# Covering a Loop-Built Face of Hydrogenase Maturation Protease

The surface covered here is built mostly from loops, with one strand and one helix contributing at its edges. Greasy side chains sit in the middle, and acidic ones are scattered around them. The target is hydrogenase maturation protease, and the binder is a 64-residue minibinder that lays two helices across this face. Every structure here is a computed model, and every change in binding is a model's score of a predicted interface, not a laboratory measurement.

Target sequence: MGCVNGMIKAIGIGNRLMMDDGIAIEILENLKNNLESMGIQVIIGETDFQSCFHQLKEDDFVIILDAAYSGKAAGSIHLYNLEEVITTYGETGFQHDMSIFDLMRLYSNPLRGCLIGIEAAEAGFGCELSEALKGVFNEICLEVERIICEKVRWFSGYVK

Starting binder sequence: PPDIRYVLLAAARDVYAKSTSPYYRKHLGMVIDHLEKFIAKNGPLSERAAEIMKRFIERARRAL

Predicted structure:
């Protein structure tokens, strides 16, 4: 029997007031219906880190989406294990995700999951994505959805 | 119907005055400044921008 009871949670971190800093939110808003149909809980966390953290349970698989500022090509996608991020955290270029990772570091039973970072082009005051990210938005959404579906299969044991 | 620019400006100012969060005060300040500029130029605020600002102000109010 396929496991549609998997506790997979997708959390979007960012600030839609700040152009590409909202990219994770935009992606999850776009994918929400598809992901929920697969039994994934979508959490639009924005910057409410405490609320996001308190929704997480010990047995969850947590997928965090956030903007990346690592100097790589805009729209490129980075994938990390959460354990890896927590232990090497100052090296990943995810400044906005620091407070949720600070909460995770204090948690005595580390959560399983991954971080999907989307390289930003611009992050100034503005309620629209940069032209660079707008131009590749659909491609980013397709790739993020593909990654998430792969994690669902892995977590649920549907495919070996 | 009330002008959304003035509605959002009043709400942003109210939460700004009450908030002790450096993060929320910084971004509410940007919203306030932006809305003041839009009002001064009689510039329209897009529905998307208004919704984003509204949700941010609501989140900041919950954090009080």
């Amino acid at each position: 029997m396929g496991c549609v009871n998997g506790m997979i949670k997708a959390i979007g971190i960012g600030n839609r007031l700040m152009m590409d800093d909202g990219i994770a939110i935009e992606i999850l808003e776009n994918l929400k219906n598809n992901l929920e149909s697969m039994g994934i809980q979508v959490i639009i966390g924005e910057t409410d880190f405490q609320s996001c953290f308190h929704q997480l349970k010990e047995d969850d698989f947590v997928i965090i989406l956030d903007a990346a500022y690592s100097g790589k090509a805009a729209g490129s996608i980075h994938l990390y294990n959460l354990e890896e991020v927590i232990t090497t955290y100052g090296e990943t270029g995810f400044q906005h995700d620091m407070s949720i990772f600070d909460l995770m570091r204090l948690y005595s039973n580390p959560l399983r999951g991954c971080l999907i970072g989307i390289e930003a082009a611009e992050a100034g005051f503005g309620c629209e994505l940069s032209e660079a990210l707008k131009g590749v938005f659909n491609e980013i959404c397709l790739e993020v959805e593909r990654i998430i579906c792969e994690k669902v299969r892995w977590f649920s044991g549907y495919v070996k | 119907p009330p002008d959304i620019r003035y509605v959002l400006l009043a709400a942003a100012r109210d939460v700004y005055a009450k908030s002790t969060s450096p993060y929320y005060r910084k971004h509410l300040g940007m919203v306030i400044d932006h809305l003041e500029k839009f009002i001064a130029k009689n510039g329209p605020l897009s529905e998307r921008a208004a919704e984003i600002m509204k949700r941010f102000i609501e989140r900041a109010r919950r954090a009080l």

On the target, Leu17, Met18 and Phe125 supply most of the greasy surface, with Cys127 beside them. Glu26, Glu46, Asp48 and Glu128 carry negative charge, Arg16 carries positive charge, and Asn15 and Thr47 offer polar groups.

The binder's helix 2 brings Tyr23, His27, Met30, Val31 and His34. Its helix 3 brings Arg48, Ala49, Ile52, Met53, Phe56 and Arg59. The arginines at the two ends of this helix 3 stretch pair with target acids, while the residues between them mostly meet greasy surface. Each variant below is compared with the working design, the best one so far.

## 1. Y24L/I52L

Y24L is on helix 2, where Tyr24 only grazes the target's Thr47. I52L is on helix 3, where Ile52 lies against Arg16, Leu17 and Cys127. With both mutations, the predicted affinity of the binder for the target falls sharply. The model no longer settles on a placement, so there are no new contacts to read. Both replacements are still greasy, and the old contacts alone don't explain so large a drop. The working design is unchanged.

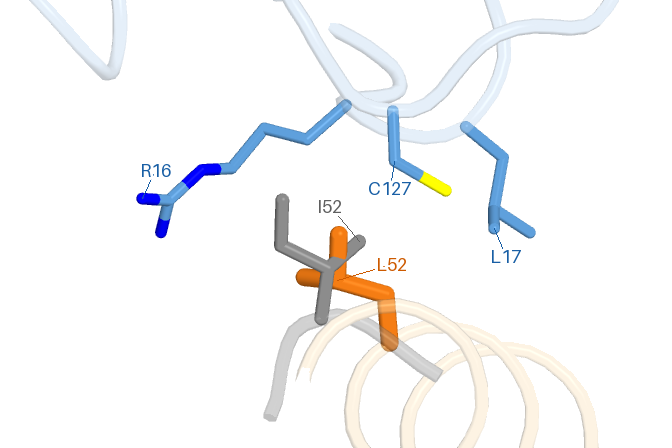
Close-up of I52L near the target's Arg16, Leu17 and Cys127, with the old side chain in gray, the new one in orange and the target in blue. Here and below, any dashes link polar atoms that lie close in one sampled model; some don't hold up in repeat predictions, and the text doesn't count them.

## 2. H27A/R48D

His27 hydrogen-bonds to the target's Asn15 and rests on Met18. Arg48 forms salt bridges with Glu26 and Glu128 and hydrogen-bonds to the backbone of Cys127. Provided H27A/R48D is present, the binder's hold on the target is predicted to loosen greatly. No reliable placement emerges. A likely contributor is charge: aspartate puts a negative group where the target already has two. The starting design stays in place.

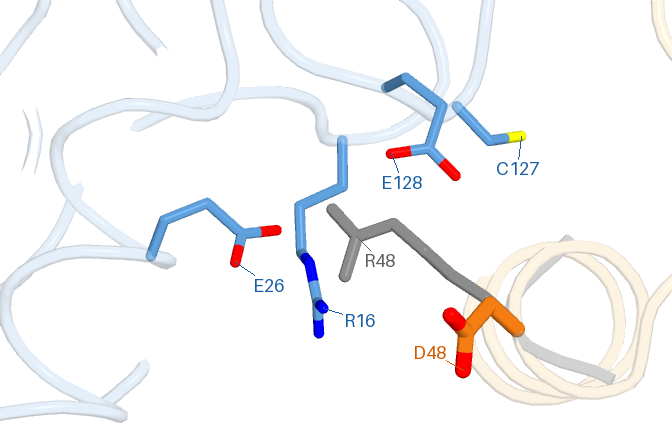
R48D, laid onto the earlier design's pose, beside the target's Arg16, Glu26, Cys127 and Glu128.

## 3. H34S/R59A

His34 packs against the target's Phe125. At the far end of helix 3, Arg59 forms salt bridges with Glu46 and Asp48. The H34S/R59A variant's affinity for the target is estimated to be far lower than that of the working design. Again the model finds no dependable pose. Both mutations trim a side chain that had a partner, and alanine can neither pair with the acids nor reach far, which probably contributes. Neither mutation is kept.

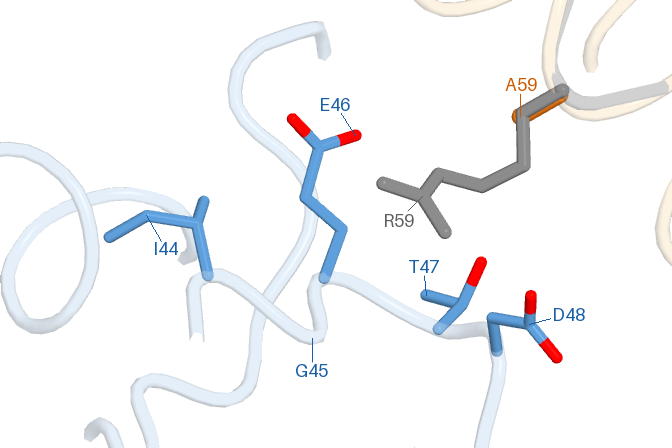
R59A, laid onto the earlier design's pose, beside the target's Ile44, Gly45, Glu46, Thr47 and Asp48.

## 4. H27Y/R59F

The same two regions change again. His27 still bonds to Asn15 and covers Met18, and Arg59 still pairs with Glu46 and Asp48. Set against the working design, the H27Y/R59F variant is predicted to be a much stronger binder of the target. Tyr27 keeps Met18 but not the bond to Asn15, and Tyr23 loses its own bond to Asn15. Phe59 lies against Glu46 and Asp48, whose charges are now met by the binder's Arg55 and Arg62 respectively. Tyr24 also gains a hydrogen bond to the backbone of Thr47. Those neighboring arginines may be what makes the loss of Arg59 tolerable. Both mutations enter the working design.

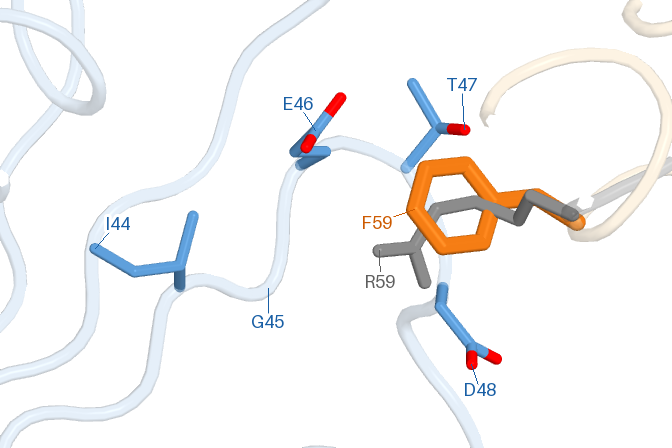
R59F beside the target's Ile44, Gly45, Glu46, Thr47 and Asp48.

## 5. R48Y/R55A

Arg48 still pairs with Glu26 and Glu128, and Arg55 now pairs with Glu46, though both arginines also sit near the target's like-charged Arg16. As for R48Y/R55A together, the model expects them to hurt binding to the target badly. The pose is lost. The pair removes two positive charges from a surface rich in acids, a plausible reason for the fall. The working design stands.

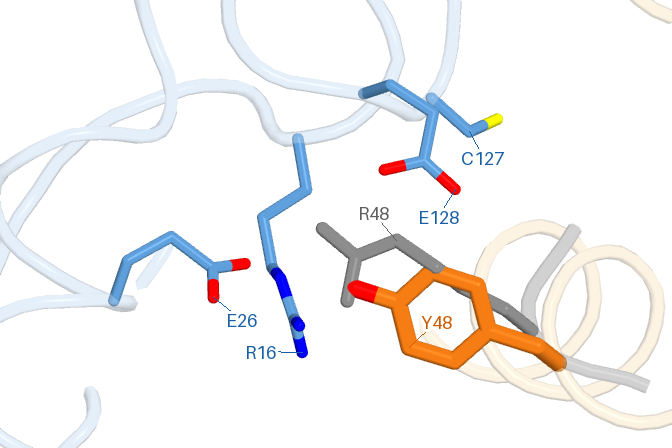
R48Y, laid onto the earlier design's pose, beside the target's Arg16, Glu26, Cys127 and Glu128.

## 6. R48K/A49F

Arg48 has the contacts just described, while its small neighbor Ala49 touches only Cys127. Relative to the working design, R48K/A49F is likely beneficial for binding the target. Lys48 keeps a salt bridge with Glu128 and packs on it and Cys127. Phe49 covers Phe125, Gly126 and Cys127, and Phe59 now also reaches Thr47. The larger aromatic surface at 49 is a reasonable explanation, with positive charge preserved at 48. Both mutations are carried forward.

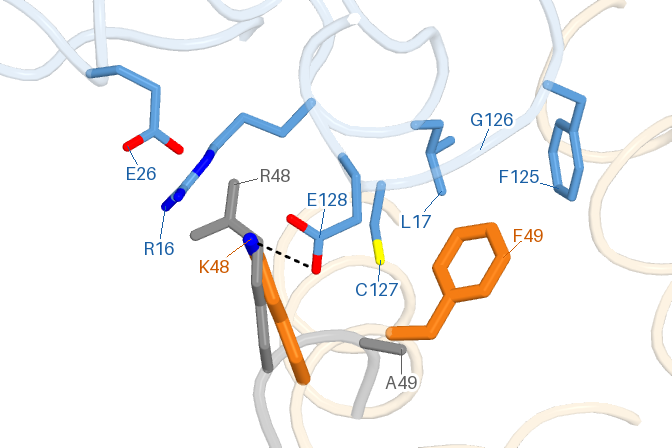
R48K and A49F beside the target's Arg16, Leu17, Glu26, Phe125, Gly126, Cys127 and Glu128.

## 7. F49W/F59Q

Phe49 covers the Phe125 to Cys127 stretch, and Phe59 packs on Glu46, Thr47 and Asp48. With F49W/F59Q, the affinity of the binder for the target is predicted to rise. Trp49 keeps its predecessor's contacts and adds Leu17. Gln59 hydrogen-bonds to Glu46 and Thr47, including the Thr47 backbone. Tyr23 regains its bond to Asn15, and Tyr24 now bonds to the Thr47 side chain too. Some packing by Met53 and Phe56 is given up. A wider ring over greasy surface and a polar group among polar partners both fit the result. The variant becomes the working design.

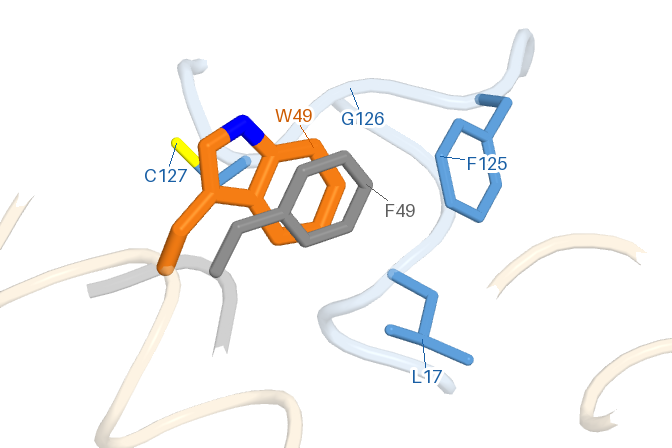
F49W beside the target's Leu17, Phe125, Gly126 and Cys127.

## 8. P22S/Q59M

Pro22, at the start of helix 2, packs on the target's His96. Gln59 holds Glu46 and Thr47 through hydrogen bonds. Provided P22S/Q59M is present, the binder's hold on the target is predicted to loosen. Ser22 leaves His96 and only brushes Asp97. Met59 packs on Glu46 and Asp48 but cannot replace the lost hydrogen bonds, and Tyr24 lets go of Thr47. Losing polar contacts around Thr47 is the likeliest cost. Neither mutation is kept.

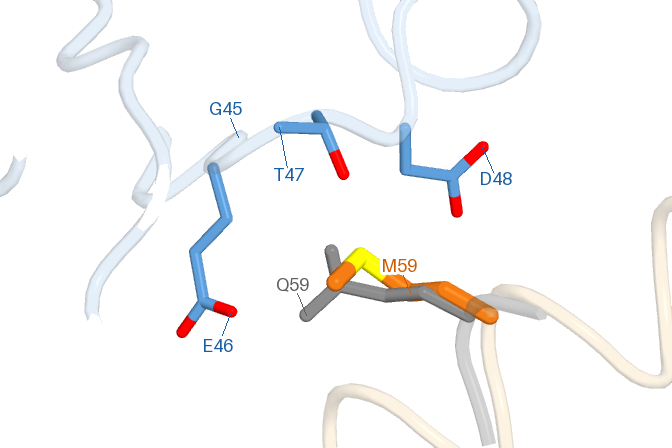
Q59M beside the target's Gly45, Glu46, Thr47 and Asp48.

## 9. Y27N/M53W

Tyr27 rests on Met18, while Met53 makes only light contact with Leu17 and Phe125. The Y27N/M53W variant's affinity for the target is estimated to be far lower than that of the working design. Asn27 bonds to Asn15 and touches Leu17, but leaves Met18. Trp53 packs on Phe125 and Cys127. Elsewhere, Tyr24 loses its hydrogen bonds to Thr47, and Ser21 loses one to Asp97. Swapping an aromatic ring for a small polar group beside Met18 may contribute, but the new contacts leave much of the drop unexplained. The working design remains.

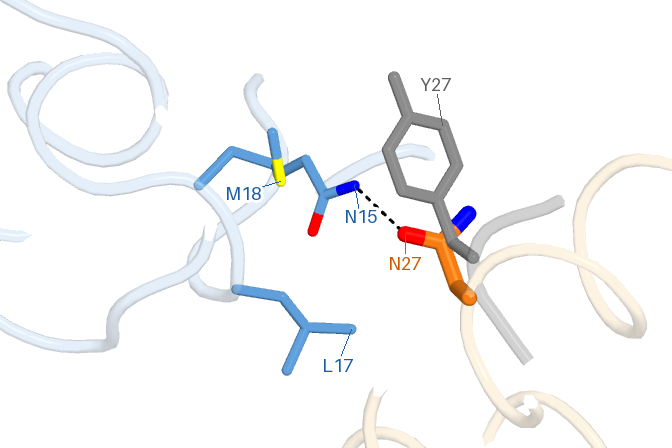
Y27N beside the target's Asn15, Leu17 and Met18.

## 10. M30F/Q59T

Met30 packs on Phe125, and Gln59 bonds to Glu46 and Thr47. Set against the working design, the M30F/Q59T variant is predicted to be a weaker binder of the target. Phe30 keeps Phe125 and adds Met18, yet Thr59 touches only Asp48, and Tyr24 loses its side-chain bond to Thr47 and its packing there. Threonine is shorter than glutamine, which probably explains the missing bonds at 59. Both mutations are dropped.

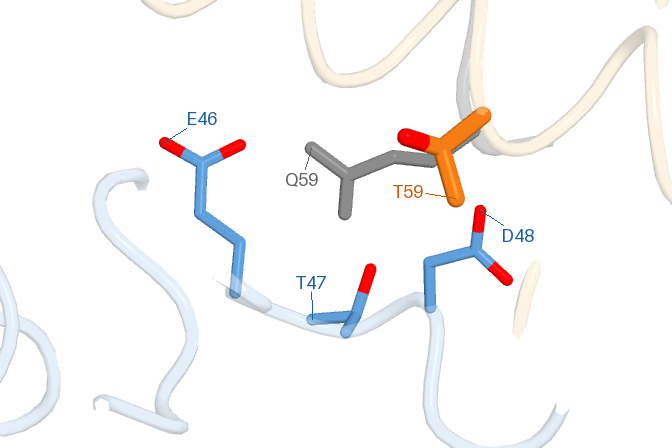
Q59T beside the target's Glu46, Thr47 and Asp48.

## 11. S21D/K48S

Ser21, in the loop before helix 2, hydrogen-bonds to Asp97. Lys48 forms salt bridges with Glu26 and Glu128. Taken together, S21D/K48S is predicted to hurt binding to the target. Asp21 makes no steady contact, and Ser48 just grazes Cys127. Charge offers a simple reading: one mutation adds a negative group near Asp97, and the other removes the positive group that answered two glutamates. The working design is unchanged.

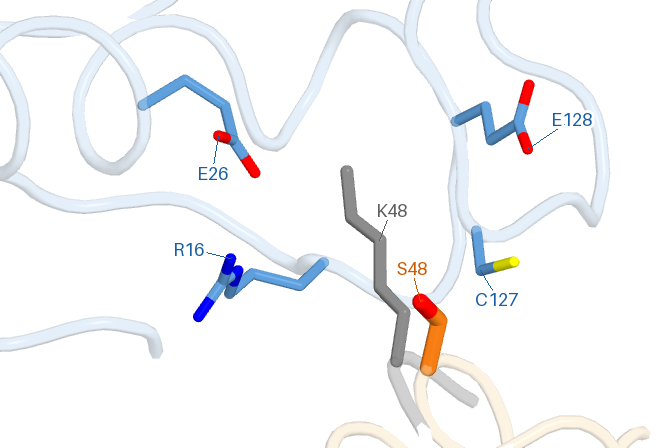
K48S beside the target's Arg16, Glu26, Cys127 and Glu128.

## 12. Y24I/M30Y

Tyr24 packs on Thr47 and hydrogen-bonds to both its side chain and backbone. Met30 packs on Phe125. Relative to the working design, Y24I/M30Y is likely to be strongly detrimental to binding the target. Ile24 has no steady contact, while Tyr30 covers both Met18 and Phe125. Tyr23 loses Asn15, and Gln59 loses the Thr47 backbone. Isoleucine cannot make tyrosine's side-chain hydrogen bonds, a probable part of the cost. Neither mutation is adopted.

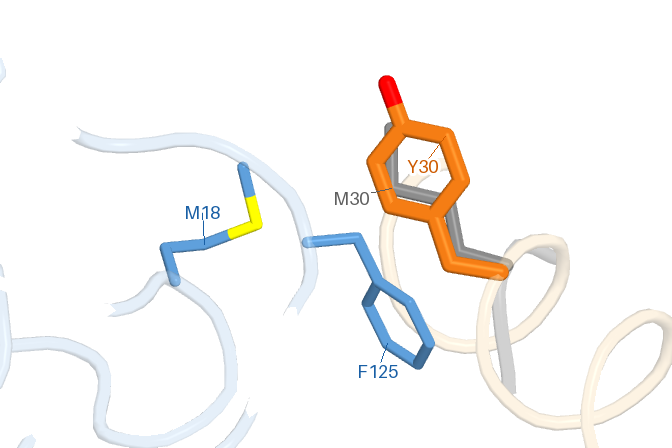
M30Y beside the target's Met18 and Phe125.

## 13. W49F/F56W

Trp49 spans Leu17 and the Phe125 to Cys127 stretch, and Phe56 packs on Asn15 and Leu17. With W49F/F56W, the affinity of the binder for the target is predicted to fall steeply. Phe49 no longer reaches Leu17. Trp56 keeps its packing and gains a hydrogen bond to Asn15, but Tyr23 loses its own bond there and Ile52 loses Leu17. The bulkier ring at 56 may disturb its neighbors. The working design stays.

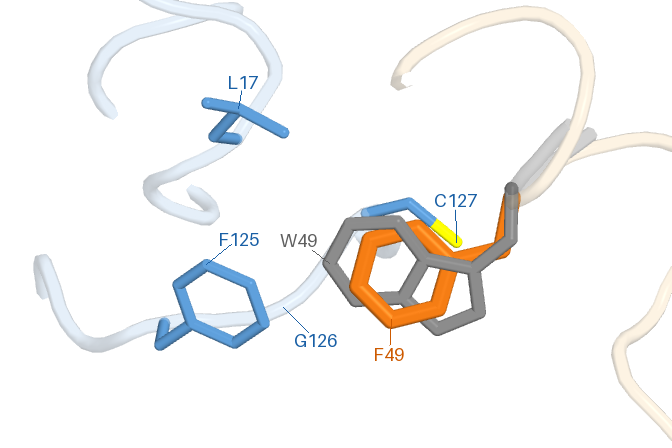
W49F beside the target's Leu17, Phe125, Gly126 and Cys127.

## 14. W49F/I52V

Trp49 is tested again, now alongside Ile52, which packs on Arg16, Leu17 and Cys127. Provided W49F/I52V is present, the binder's hold on the target is predicted to loosen. Phe49 again misses Leu17, while Val52 touches the same three residues as before. Both new side chains are smaller, so reduced greasy coverage is the likely reason. Neither is carried forward.

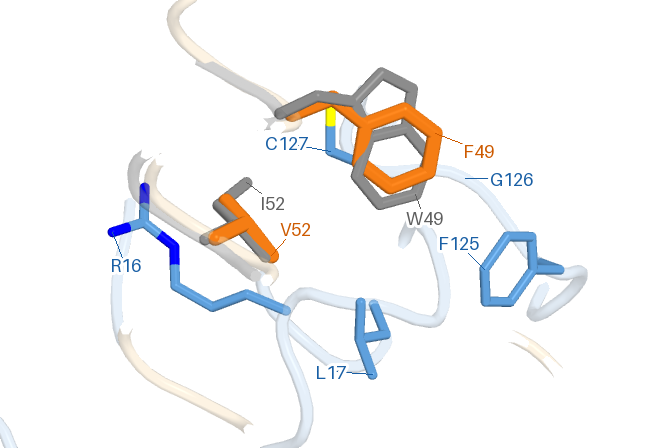
W49F and I52V beside the target's Arg16, Leu17, Phe125, Gly126 and Cys127.

## 15. H34Y/F56I

His34 packs on Phe125, and Phe56 on Asn15 and Leu17. The H34Y/F56I variant's affinity for the target is estimated to be far lower than that of the working design. The model reaches no trustworthy pose. F56I gives up an aromatic ring over Leu17, which may matter, but nothing separates its effect from that of H34Y. The working design is retained.

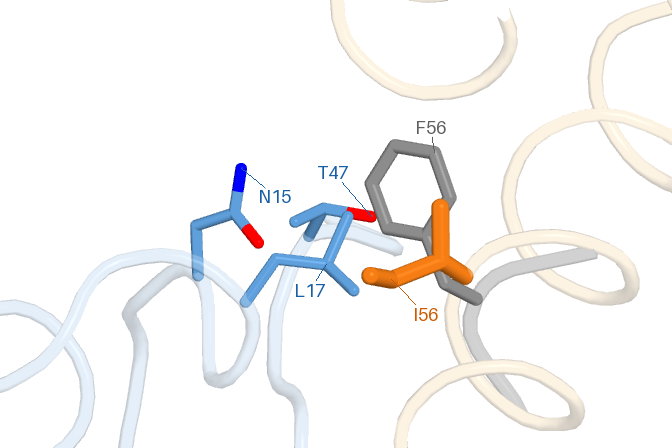
F56I, laid onto the earlier design's pose, beside the target's Asn15, Leu17 and Thr47.

## 16. Y24F/Q59M

Tyr24 and Gln59 both hydrogen-bond to Thr47, and Gln59 also bonds to Glu46. Set against the working design, the Y24F/Q59M variant is predicted to be a much weaker binder of the target. Phe24 finds no steady contact, and Met59 packs only on Asp48. Tyr23 exchanges its bond to Asn15 for one to Thr47, and Ser21 loses Asp97. Neither new side chain can form the hydrogen bonds its predecessor made, which is the probable cause. Both are set aside.

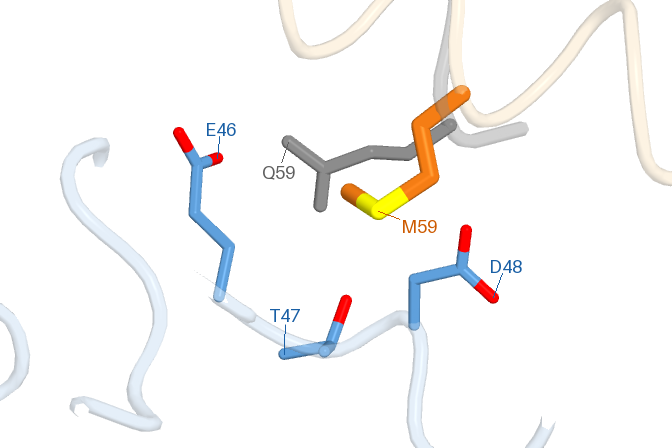
Q59M beside the target's Glu46, Thr47 and Asp48.

## 17. Y24R/R55L

Tyr24 holds Thr47 as before, and Arg55 pairs with Glu46 while sitting near Arg16. The model expects Y24R/R55L to hurt binding to the target severely. No settled placement comes back. R55L removes the positive partner of Glu46, and Y24R removes an aromatic ring; either could contribute. The working design is unchanged.

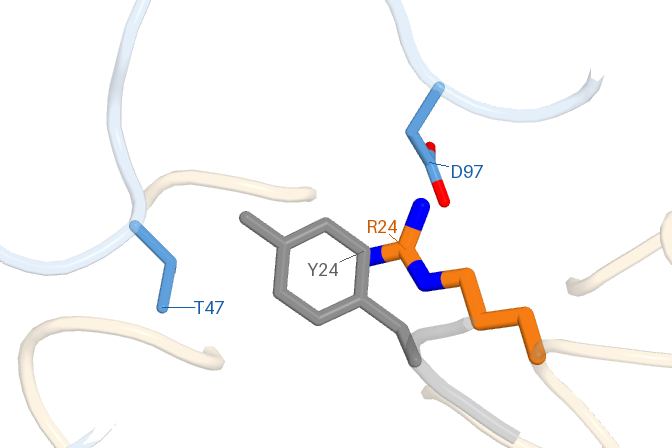
Y24R, laid onto the earlier design's pose, beside the target's Thr47 and Asp97.

## 18. Y27F/R55K

Tyr27 packs on Met18, and Arg55 pairs with Glu46. Relative to the working design, Y27F/R55K is likely detrimental to binding the target. Phe27 still packs on Met18. Lys55 remains close to Arg16 but loses the salt bridge with Glu46, so it keeps the unfavorable neighbor without the favorable one. That is the clearest visible cost. Neither mutation is kept.

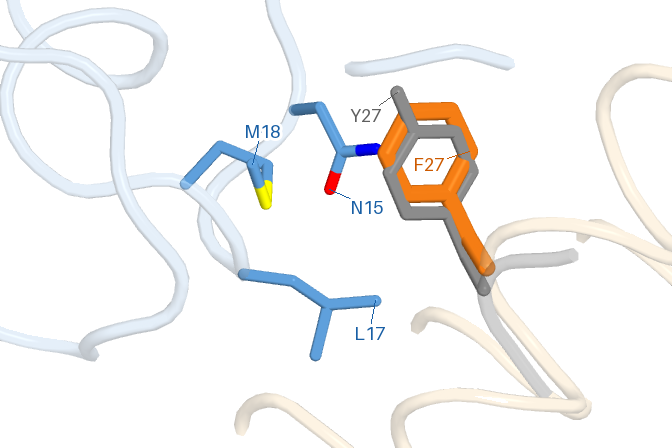
Y27F beside the target's Asn15, Leu17 and Met18.

## 19. Y24F/Q59S

Tyr24 and Gln59 again start from their hydrogen bonds around Thr47. With Y24F/Q59S, the affinity of the binder for the target is predicted to fall. Phe24 and Ser59 both make only slight contact, and Tyr23 loses Asn15. Arg55 packs on Glu46 and Phe56 on Thr47, apparently without making up the difference. Phenylalanine lacks tyrosine's hydroxyl and serine is short, so lost hydrogen bonding is the likely reason. The working design stands.

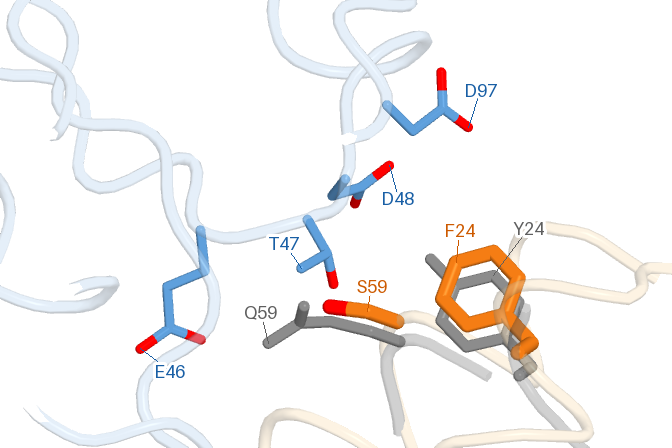
Y24F and Q59S beside the target's Glu46, Thr47, Asp48 and Asp97.

## The design that remains

The best design overall is the one reached with F49W/F59Q. It differs from the starting binder by H27Y, R48K, A49W and R59Q, and it is predicted to bind far more strongly.

Final binder sequence: PPDIRYVLLAAARDVYAKSTSPYYRKYLGMVIDHLEKFIAKNGPLSEKWAEIMKRFIEQARRAL

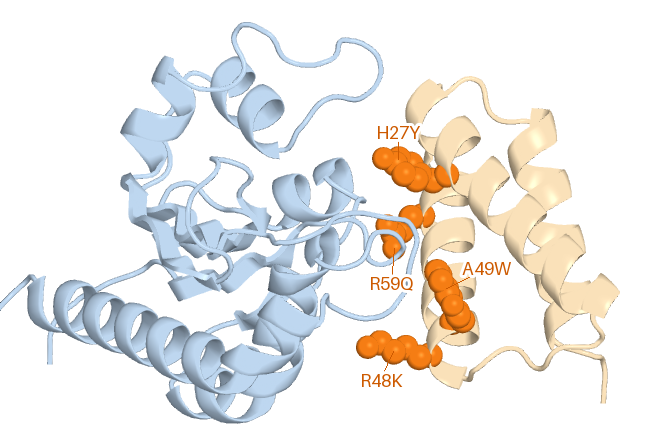
The whole final complex, with the target in pale blue, the binder in pale orange and the side chains that differ from the start as orange spheres.

## What this target wants from a binder

Every variant changes two positions at once, so these lessons are patterns the predictions favor, not proven effects of single residues.

The center of the interface calls for greasy bulk. At binder position 49, the predictions favor a large aromatic residue over the Phe125 to Cys127 stretch: the gains come with Phe and then Trp, and both returns to Phe accompany losses. Ile52 and Phe56 cover Leu17 beside it, and no replacement tried at either position appears in an improved variant. Across on helix 2, Tyr27 suits Met18. Phe27 keeps that contact in a losing pair, so the contact alone doesn't settle the matter.

The rim calls for positive charge. Lysine at 48 answers Glu26 and Glu128, and Asp, Tyr and Ser there all appear in losing variants. Arginine at 55 answers Glu46, and Ala, Leu and Lys there fare no better. Arg62 meets Asp48, though it is never tested.

Around Thr47, the predictions favor side chains that can hydrogen-bond and are long enough to reach. Tyr24 and Gln59 do this together. Every replacement of Tyr24 falls in a losing pair, as do Met, Thr and Ser in place of Gln59. Phe59 did accompany an earlier gain, so a greasy residue there is not ruled out, only less favored than glutamine.

What to avoid follows from this: negative charge facing the target's acids, short side chains where reach is needed, and greasy replacements that give up the hydrogen bonds at Thr47. Extra aromatic bulk is no cure-all either, since larger rings at positions 30, 53 and 56 gain contacts in variants that are still predicted to bind less well.